# Side-chain swaps in a minibinder against adenylate kinase

The target is adenylate kinase from Pseudomonadaceae.

Target sequence: MHIALFGVAGSGKSTLTKELVSTNPEYVGLSASALLKQIGRPIEISNIGSDSLSINQQQLITAYASLKQASENTIVEFHAVIETENKEFWVPIEVLRQLNPDLIFFINASPADVFYRRTHDKSKFRKIISKPKISKLQTMALLHLTKAYSSDRLNIVSNSDAFRLISKAITRDKK

Starting binder, the first template: MSESEEDREIYREMEEYLERFIRFLERRARDARRRGDADGVESNRRLIRFLRKLLSEPRRKRRQ

A model of the two together, with the target as the first chain:
């Protein structure tokens, strides 16, 4: 089972992945940035041109395909949008489709919780945006995914029910 | 006048995107129905229900 976990920066993806892997040790859990880092392609926020981001996305497709071949069960954290200092880079629909996970979960976190997480850990985030801007960004990210993936593969979860719903999907797959 | 107006404009833009996207999903559900894809119909309707709930719950607070 290959699960893709989406959500804006500060939505709680990494914490959720750790909890899921702790209770399902047959799963390999990582972020897209960790996959790129393993192949020497870290995301460079300060020097982002469309060509550099496109090359990283093609490398991500390859790295993710290799991970799926090496591991029967994965949870990988992805971004539908990459926030830079000056603008937003929307991952092309075709790139998202080529990732081709089995199940897709999108964390719809409260804008207040996202704002708190971003301000609490300033070392991870260069720019703190307002709660209304977070709400817009998260909504636009969800809409972007619904264009890329069929609705039957895309599951919307909240922070309060994400662990339960994803664990349920994992249990159904084992049967 | 400045911050409150910026917030209202952001919410107004979000409402426009959501309403437009609900119409897109309604078309996708109709296309799925024409194909006999019952799972596609139900999954698109589930997304529409979610987006309508998202549109309605914060509206009261955003307009104040």
């Amino acid at each position: 089972m290959h699960i893709a976990l989406f959500g804006v920066a500060g939505s709680g993806k990494s914490t959720l992945t750790k909890e899921l892997v702790s209770t399902n040790p047959e799963y390999v859990g990582l972020s897209a940035s960790a996959l790129l880092k393993q192949i020497g392609r870290p995301i460079e926020i300060s020097n982002i041109g469309s060509d550099s981001l496109s090359i990283n996305q093609q490398q991500l497709i390859t790295a993710y395909a290799s991970l799926k071949q090496a591991s029967e069960n994965t949870i990988v954290e992805f971004h539908a949008v990459i926030e830079t200092e000056n603008k937003e880079f929307w991952v092309p629909i075709e790139v998202l489709r080529q990732l081709n996970p089995d199940l897709i979960f999108f964390i719809n976190a409260s804008p207040a919780d996202v704002f708190y997480r971003r301000t609490h850990d300033k070392s991870k985030f260069r720019k703190i945006i307002s709660k209304p801007k977070i709400s817009k960004l998260q909504t636009m990210a969800l809409l972007h995914l619904t264009k890329a993936y069929s609705s039957d593969r895309l599951n919307i979860v909240s922070n309060s029910d994400a662990f339960r719903l994803i664990s349920k999907a994992i249990t159904r797959d084992k049967k | 006048m400045s911050e409150s107006e910026e917030d209202r404009e952001i919410y107004r833009e979000m409402e426009e995107y959501l309403e437009r996207f609900i119409r897109f999903l309604e078309r996708r559900a109709r296309d799925a129905r024409r194909r006999g894809d019952a799972d596609g119909v139900e999954s698109n309707r589930r997304l529409i229900r979610f987006l309508r709930k998202l549109l309605s719950e914060p509206r009261r607070k955003r307009r104040q």

Every structure and binding outcome here comes from computation, not from experiment.

## I10L

The binder's Ile10, in its first helix, rests against the target's Pro132, Lys133 and Lys136. How does I10L alter the way the binder recognises the target?

Predicted recognition worsens, and the variant has no reliable placement. Leucine is just as hydrophobic but branches farther from the backbone, so shape probably matters here. The template, always the best design so far, is unchanged.

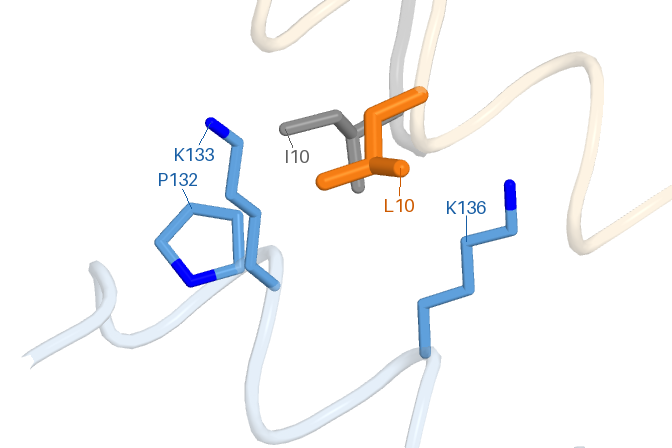
I10L beside target Pro132, Lys133 and Lys136, with the old side chain gray, the new one orange and target residues blue. Throughout, dashed lines are the polar contacts of just the one model drawn; the text counts only contacts that most of the models share.

## E6Q and F21W

The binder's Glu6 forms a salt bridge with target Lys133, while its Phe21 lies against Leu143, Thr146 and Lys147. Do E6Q and F21W strengthen its hold?

No, predicted binding gets much weaker, with no trustworthy pose, and both swaps are dropped. Glutamine removes a charge and tryptophan may crowd the target helix, but their effects cannot be separated.

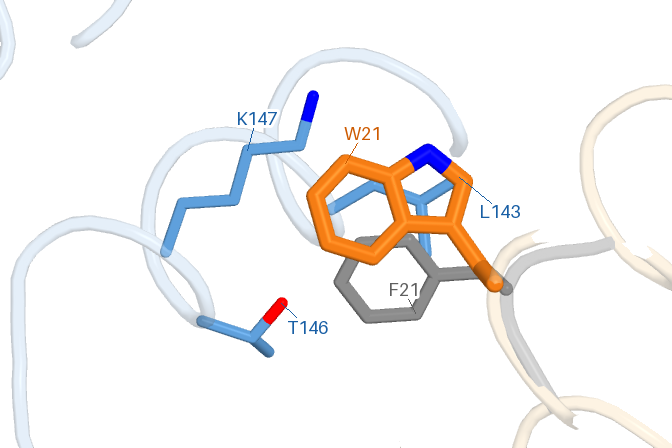
F21W, overlaid on the template's pose, near target Leu143, Thr146 and Lys147.

## M14E and R28L

Binder Met14 contacts the target's Ser135 and Lys136. Binder Arg28 hydrogen-bonds to Ser151 and the backbone of Thr146. With M14E and R28L, is binding tightened or loosened?

Loosened, according to the prediction, so the template stands. The pose is uncertain. Glutamate puts a charge where a nonpolar chain sat, and leucine cannot make arginine's hydrogen bonds; either could contribute.

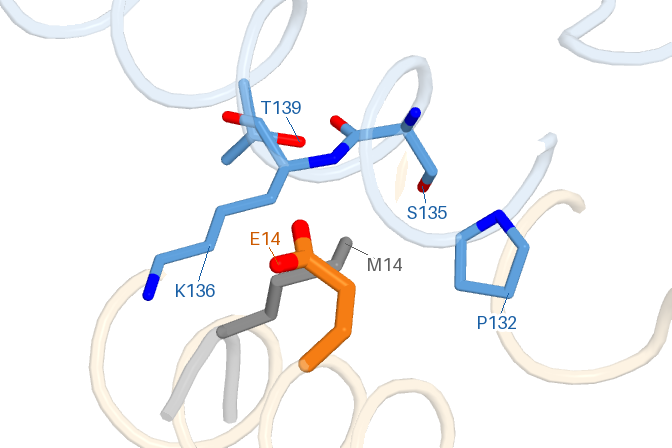
M14E with target Pro132, Ser135, Lys136 and Thr139.

## I10R and L47K

Binder Ile10 meets the target's Pro132, Lys133 and Lys136, and Leu47, in the binder's second helix, meets Ser151 and Ile156. How do I10R and L47K alter recognition?

Modelled recognition worsens sharply, no dependable pose emerges, and neither swap is kept. Both replace hydrophobic packing with positive charge, which may be especially unwelcome beside the target's lysines.

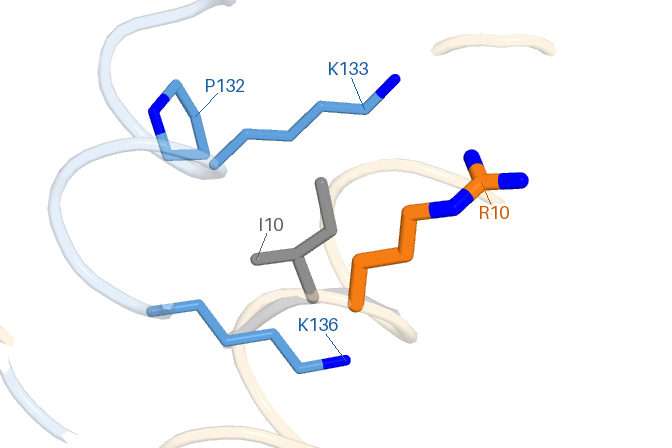
I10R, overlaid on the template's pose, near target Pro132, Lys133 and Lys136.

## E13K and N44Q

The binder's Glu13 pairs with target Lys136, and its Asn44 hydrogen-bonds to Ser151. Do E13K and N44Q strengthen the hold?

No, computed binding is far weaker and the binder's position is unclear, so the pair is discarded. Charge reversal plausibly turns attraction to Lys136 into repulsion, though the longer glutamine may also fit poorly.

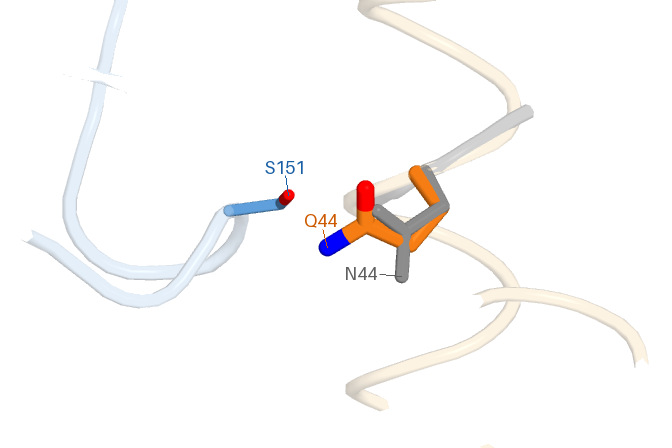
N44Q, overlaid on the template's pose, near target Ser151.

## D7A, M14E and Y17E

Binder Asp7 touches target Pro132, Met14 touches Ser135 and Lys136, and Tyr17 covers Met140. With D7A, M14E and Y17E, is binding tightened or loosened?

Loosened, by the look of the prediction, which gives no firm pose. The template stays. M14E has now appeared in two weaker variants, suggesting that this site prefers a nonpolar chain, though the swap never comes alone.

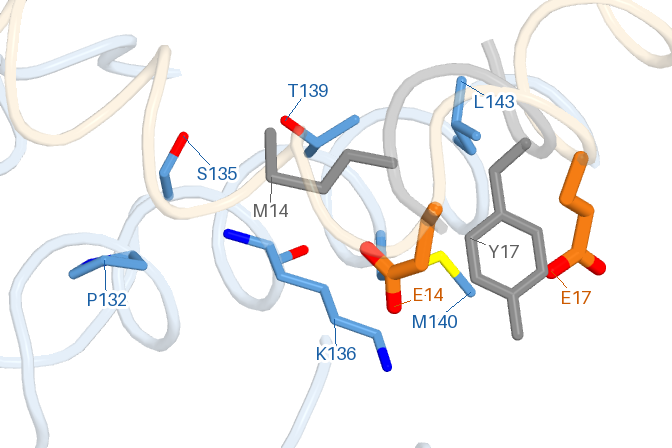
M14E and Y17E, overlaid on the template's pose, near target Pro132, Ser135, Lys136, Thr139, Met140 and Leu143.

## E6Q and L18Y

Binder Glu6 pairs with target Lys133, and binder Leu18 sits against Thr139. How do E6Q and L18Y alter recognition?

Predicted recognition is much worse, without a credible pose, and both are set aside. Tyrosine may be too bulky for the space against the target helix, although a cost from E6Q cannot be excluded.

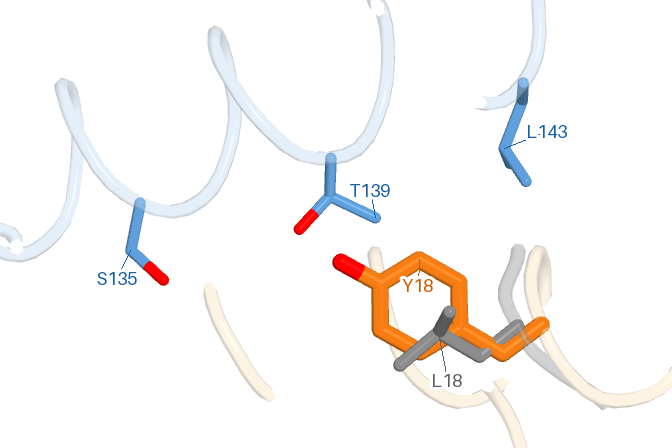
L18Y, overlaid on the template's pose, near target Ser135, Thr139 and Leu143.

## D7K and E13D

The binder's Asp7 adjoins target Pro132, and its Glu13 forms a salt bridge with Lys136. Do D7K and E13D strengthen the hold?

No, binding is expected to weaken, and the template remains. The pose is unresolved, but the shorter aspartate might struggle to reach Lys136, and lysine adds positive charge near an already basic patch.

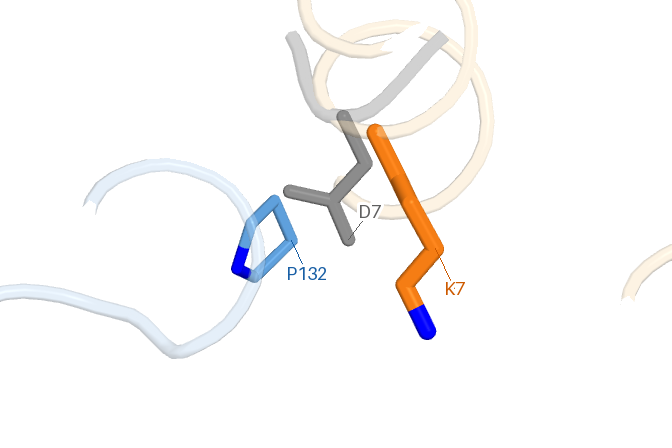
D7K beside target Pro132.

## S43R and F50R

On the second helix, binder Ser43 contacts target Ser151 and Asp152, while Phe50 nestles among Asn108, Leu142 and Ile156. With S43R and F50R, is binding tightened or loosened?

Greatly loosened in the model, which cannot place the binder with confidence. Neither swap survives. Arginine probably substitutes poorly for a ring between hydrophobic side chains, and may also be too large at position 43.

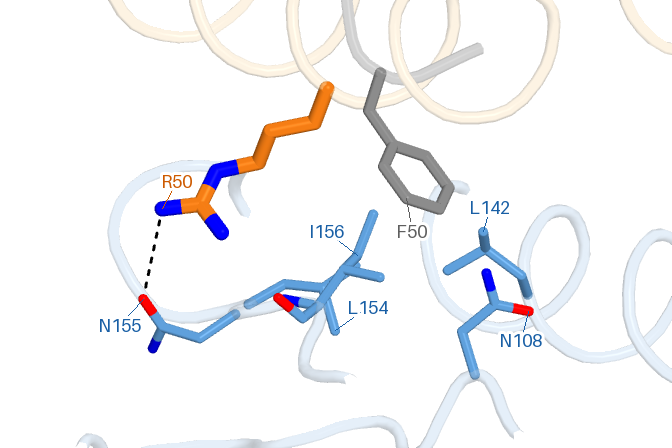
F50R with target Asn108, Leu142, Leu154, Asn155 and Ile156.

## S43G

Binder Ser43 lies against the target's Ser151 and Asp152. How does S43G by itself alter recognition?

Predicted recognition improves, and this variant becomes the template. Gly43 only grazes Ser151, so added contact at this position is not the explanation. Removing the side chain may let the second helix settle more comfortably against the target.

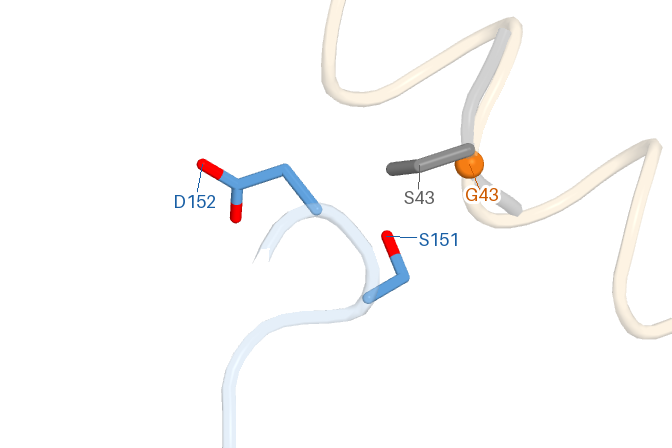
S43G beside target Ser151 and Asp152.

## S2T, M14I and D39R

Binder Met14 contacts target Ser135 and Lys136, whereas Ser2, in a loop, and Asp39, in the second helix, have no lasting partner. Do S2T, M14I and D39R strengthen the hold?

Yes, modelled binding strengthens, and all three join the template. Ile14 keeps methionine's partners, Arg39 brushes target Asp152, and Thr2 stays clear. A stiffer hydrophobic chain at 14 or a favorable charge near Asp152 could help, but the credit cannot be assigned.

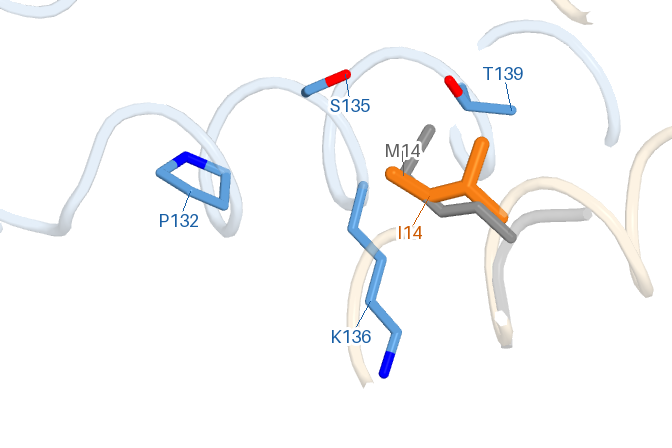
M14I with target Pro132, Ser135, Lys136 and Thr139.

## Y17E and R28K

Binder Tyr17 rests on target Met140, and in this template Arg28 hydrogen-bonds to the backbone of Thr146. With Y17E and R28K, is binding tightened or loosened?

Seemingly neither: the prediction is about level, so the template is retained. Glu17 still contacts Met140, while Lys28 finds no regular partner. Unless opposing effects cancel, neither the ring nor that hydrogen bond is essential.

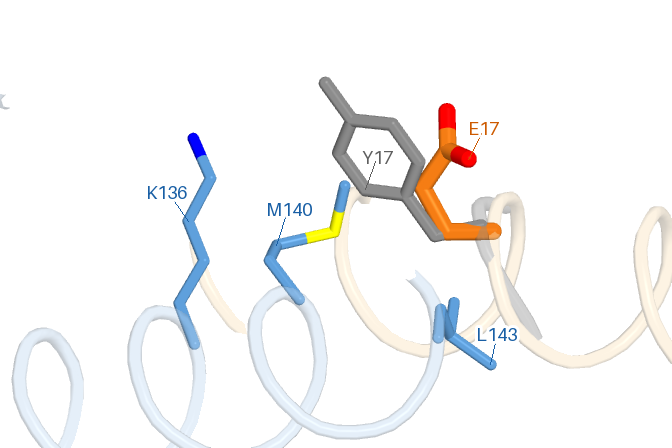
Y17E with target Lys136, Met140 and Leu143.

## I10L and L54I

Binder Ile10 contacts target Pro132, Lys133 and Lys136, while Leu54, in the second helix, just reaches Asn108. How do I10L and L54I alter recognition?

Computed recognition worsens greatly, and both are rejected. Leu10 keeps Pro132 and Lys133 but loses Lys136, Ile54 makes no consistent contact, and the binder's Glu6 loses its salt bridge with Lys133. Since I10L also hurts alone, leucine probably seats this end of the helix less well, with L54I perhaps adding to the loss.

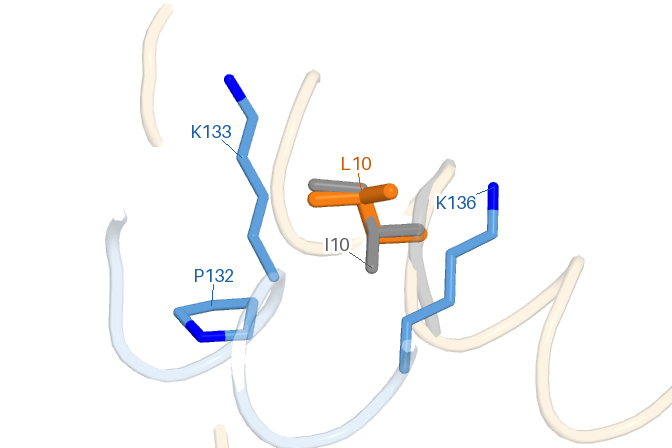
I10L with target Pro132, Lys133 and Lys136.

## E6I and Y11F

The binder's Glu6 pairs with target Lys133, and its Tyr11 leans on Pro132. Do E6I and Y11F strengthen the hold?

No, predicted binding stays roughly where it was, as does the template. Phe11 preserves the Pro132 contact, suggesting that the hydroxyl is unnecessary. Ile6 loses touch with the target, so the salt bridge looks dispensable here. That shifts suspicion in the earlier E6Q variants toward F21W and L18Y.

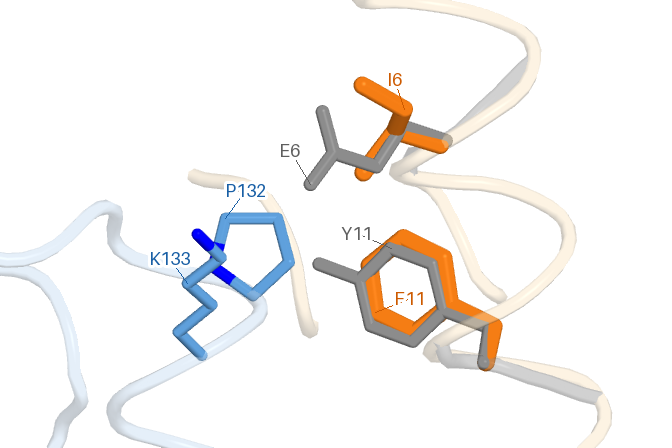
Y11F and E6I near target Pro132 and Lys133.

## Y17E and L54M

Binder Tyr17 lies on target Met140, and binder Leu54 has only a glancing contact with Asn108. With Y17E and L54M, is binding tightened or loosened?

Tightened, going by the model, and both enter the template. Glu17 maintains the Met140 contact, and Met54 now reaches target Thr139. Methionine's long, flexible chain may span a gap that leucine and isoleucine cannot. It is the likelier contributor, given the level result for Y17E with R28K, but neither swap is tested alone.

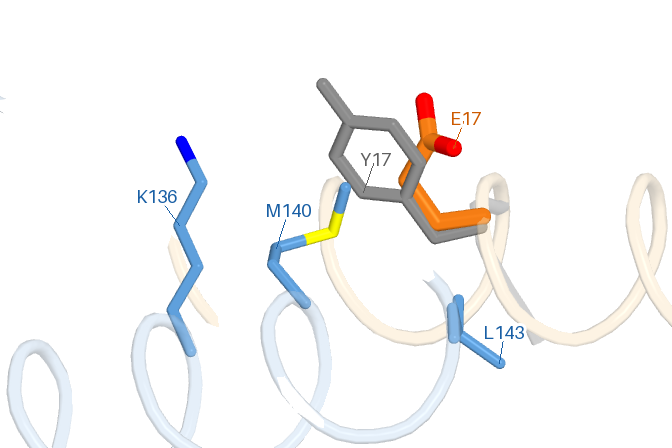
Y17E near target Lys136, Met140 and Leu143.

## E3P and E15I

Binder Glu3 and Glu15, both in the first helix, make no sustained contact with the target. How do E3P and E15I alter recognition?

Predicted recognition improves, and both are carried forward. Neither new residue engages the target, but the binder's Met54 gains a contact with Leu142. Proline can suit the start of a helix, and the swaps may subtly adjust the fold, though their own contacts do not explain the gain.

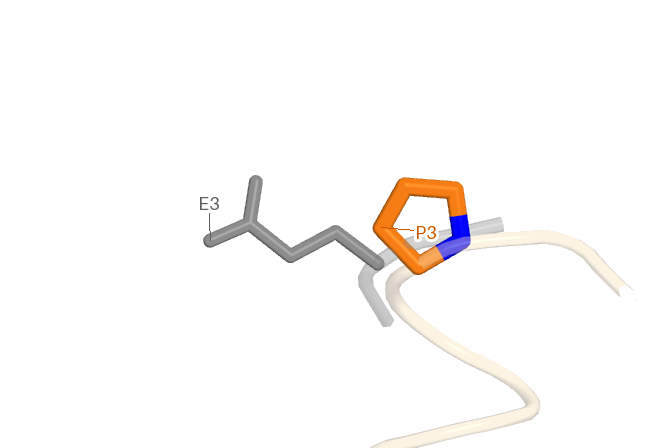
E3P, with no target residue close enough to be drawn.

## D7Y and F50K

Binder Asp7 touches target Pro132, and binder Phe50 sits among Asn108, Leu142 and Ile156. Do D7Y and F50K strengthen the hold?

No, binding is predicted to be far weaker, and the template is kept. Tyr7 still meets Pro132, but Lys50 retains only Ile156, and the binder's Met54 slips off Thr139. Together with the F50R variant, this suggests that a charged chain cannot replace the ring, although both variants carry another swap.

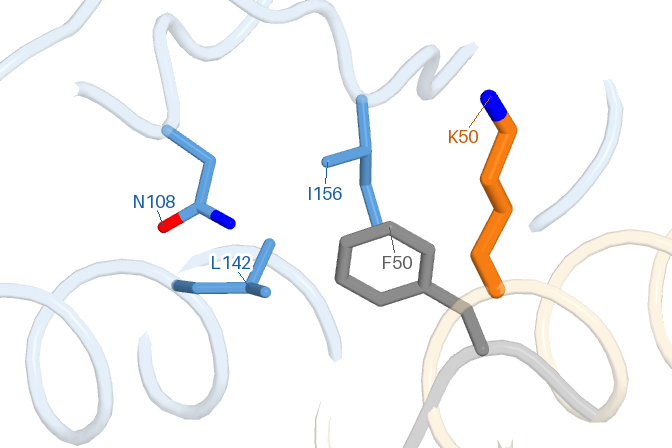
F50K with target Asn108, Leu142 and Ile156.

## What this target wants

The best design carries S2T, E3P, M14I, E15I, Y17E, D39R, S43G and L54M. It is predicted to bind far better than the starting binder, with a confidently modelled interface.

Final sequence: MTPSEEDREIYREIIEELERFIRFLERRARDARRRGDARGVEGNRRLIRFLRKMLSEPRRKRRQ

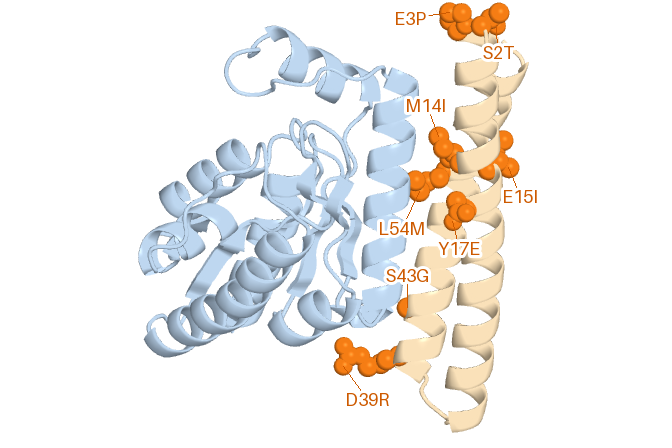
The whole final complex, with the target pale blue, the binder pale orange and side chains that differ from the start as orange spheres.

The predictions favor hydrophobic packing along the target's helical stretch from Pro132 to Lys147. On the binder's first helix, that means isoleucine at 10 against Pro132, Lys133 and Lys136, an aromatic ring at 11 beside Pro132, and a nonpolar chain at 14 against Ser135, Lys136 and Thr139. Leu18 on Thr139 and Phe21 on Leu143 and Lys147 continue the stripe, and the variants that enlarge them fare poorly.

On the second helix, the models favor binder Leu47 against target Ser151 and Ile156, Phe50 among Asn108, Leu142 and Ile156, and methionine at 54 reaching Thr139 and Leu142. Binder Leu51, never varied, contacts Leu143. Glycine at 43 is the only gain traced to a single swap.

Among the binder's polar residues, Glu13 seems worth keeping opposite target Lys136, while Glu6 and Arg28 appear more negotiable, and position 17 accepts glutamate. The predictions argue against leucine at 10, against shortening or reversing the charge of Glu13, and against charged chains at 10, 14, 47 and 50, though most of these cautions rest on swaps made in combination.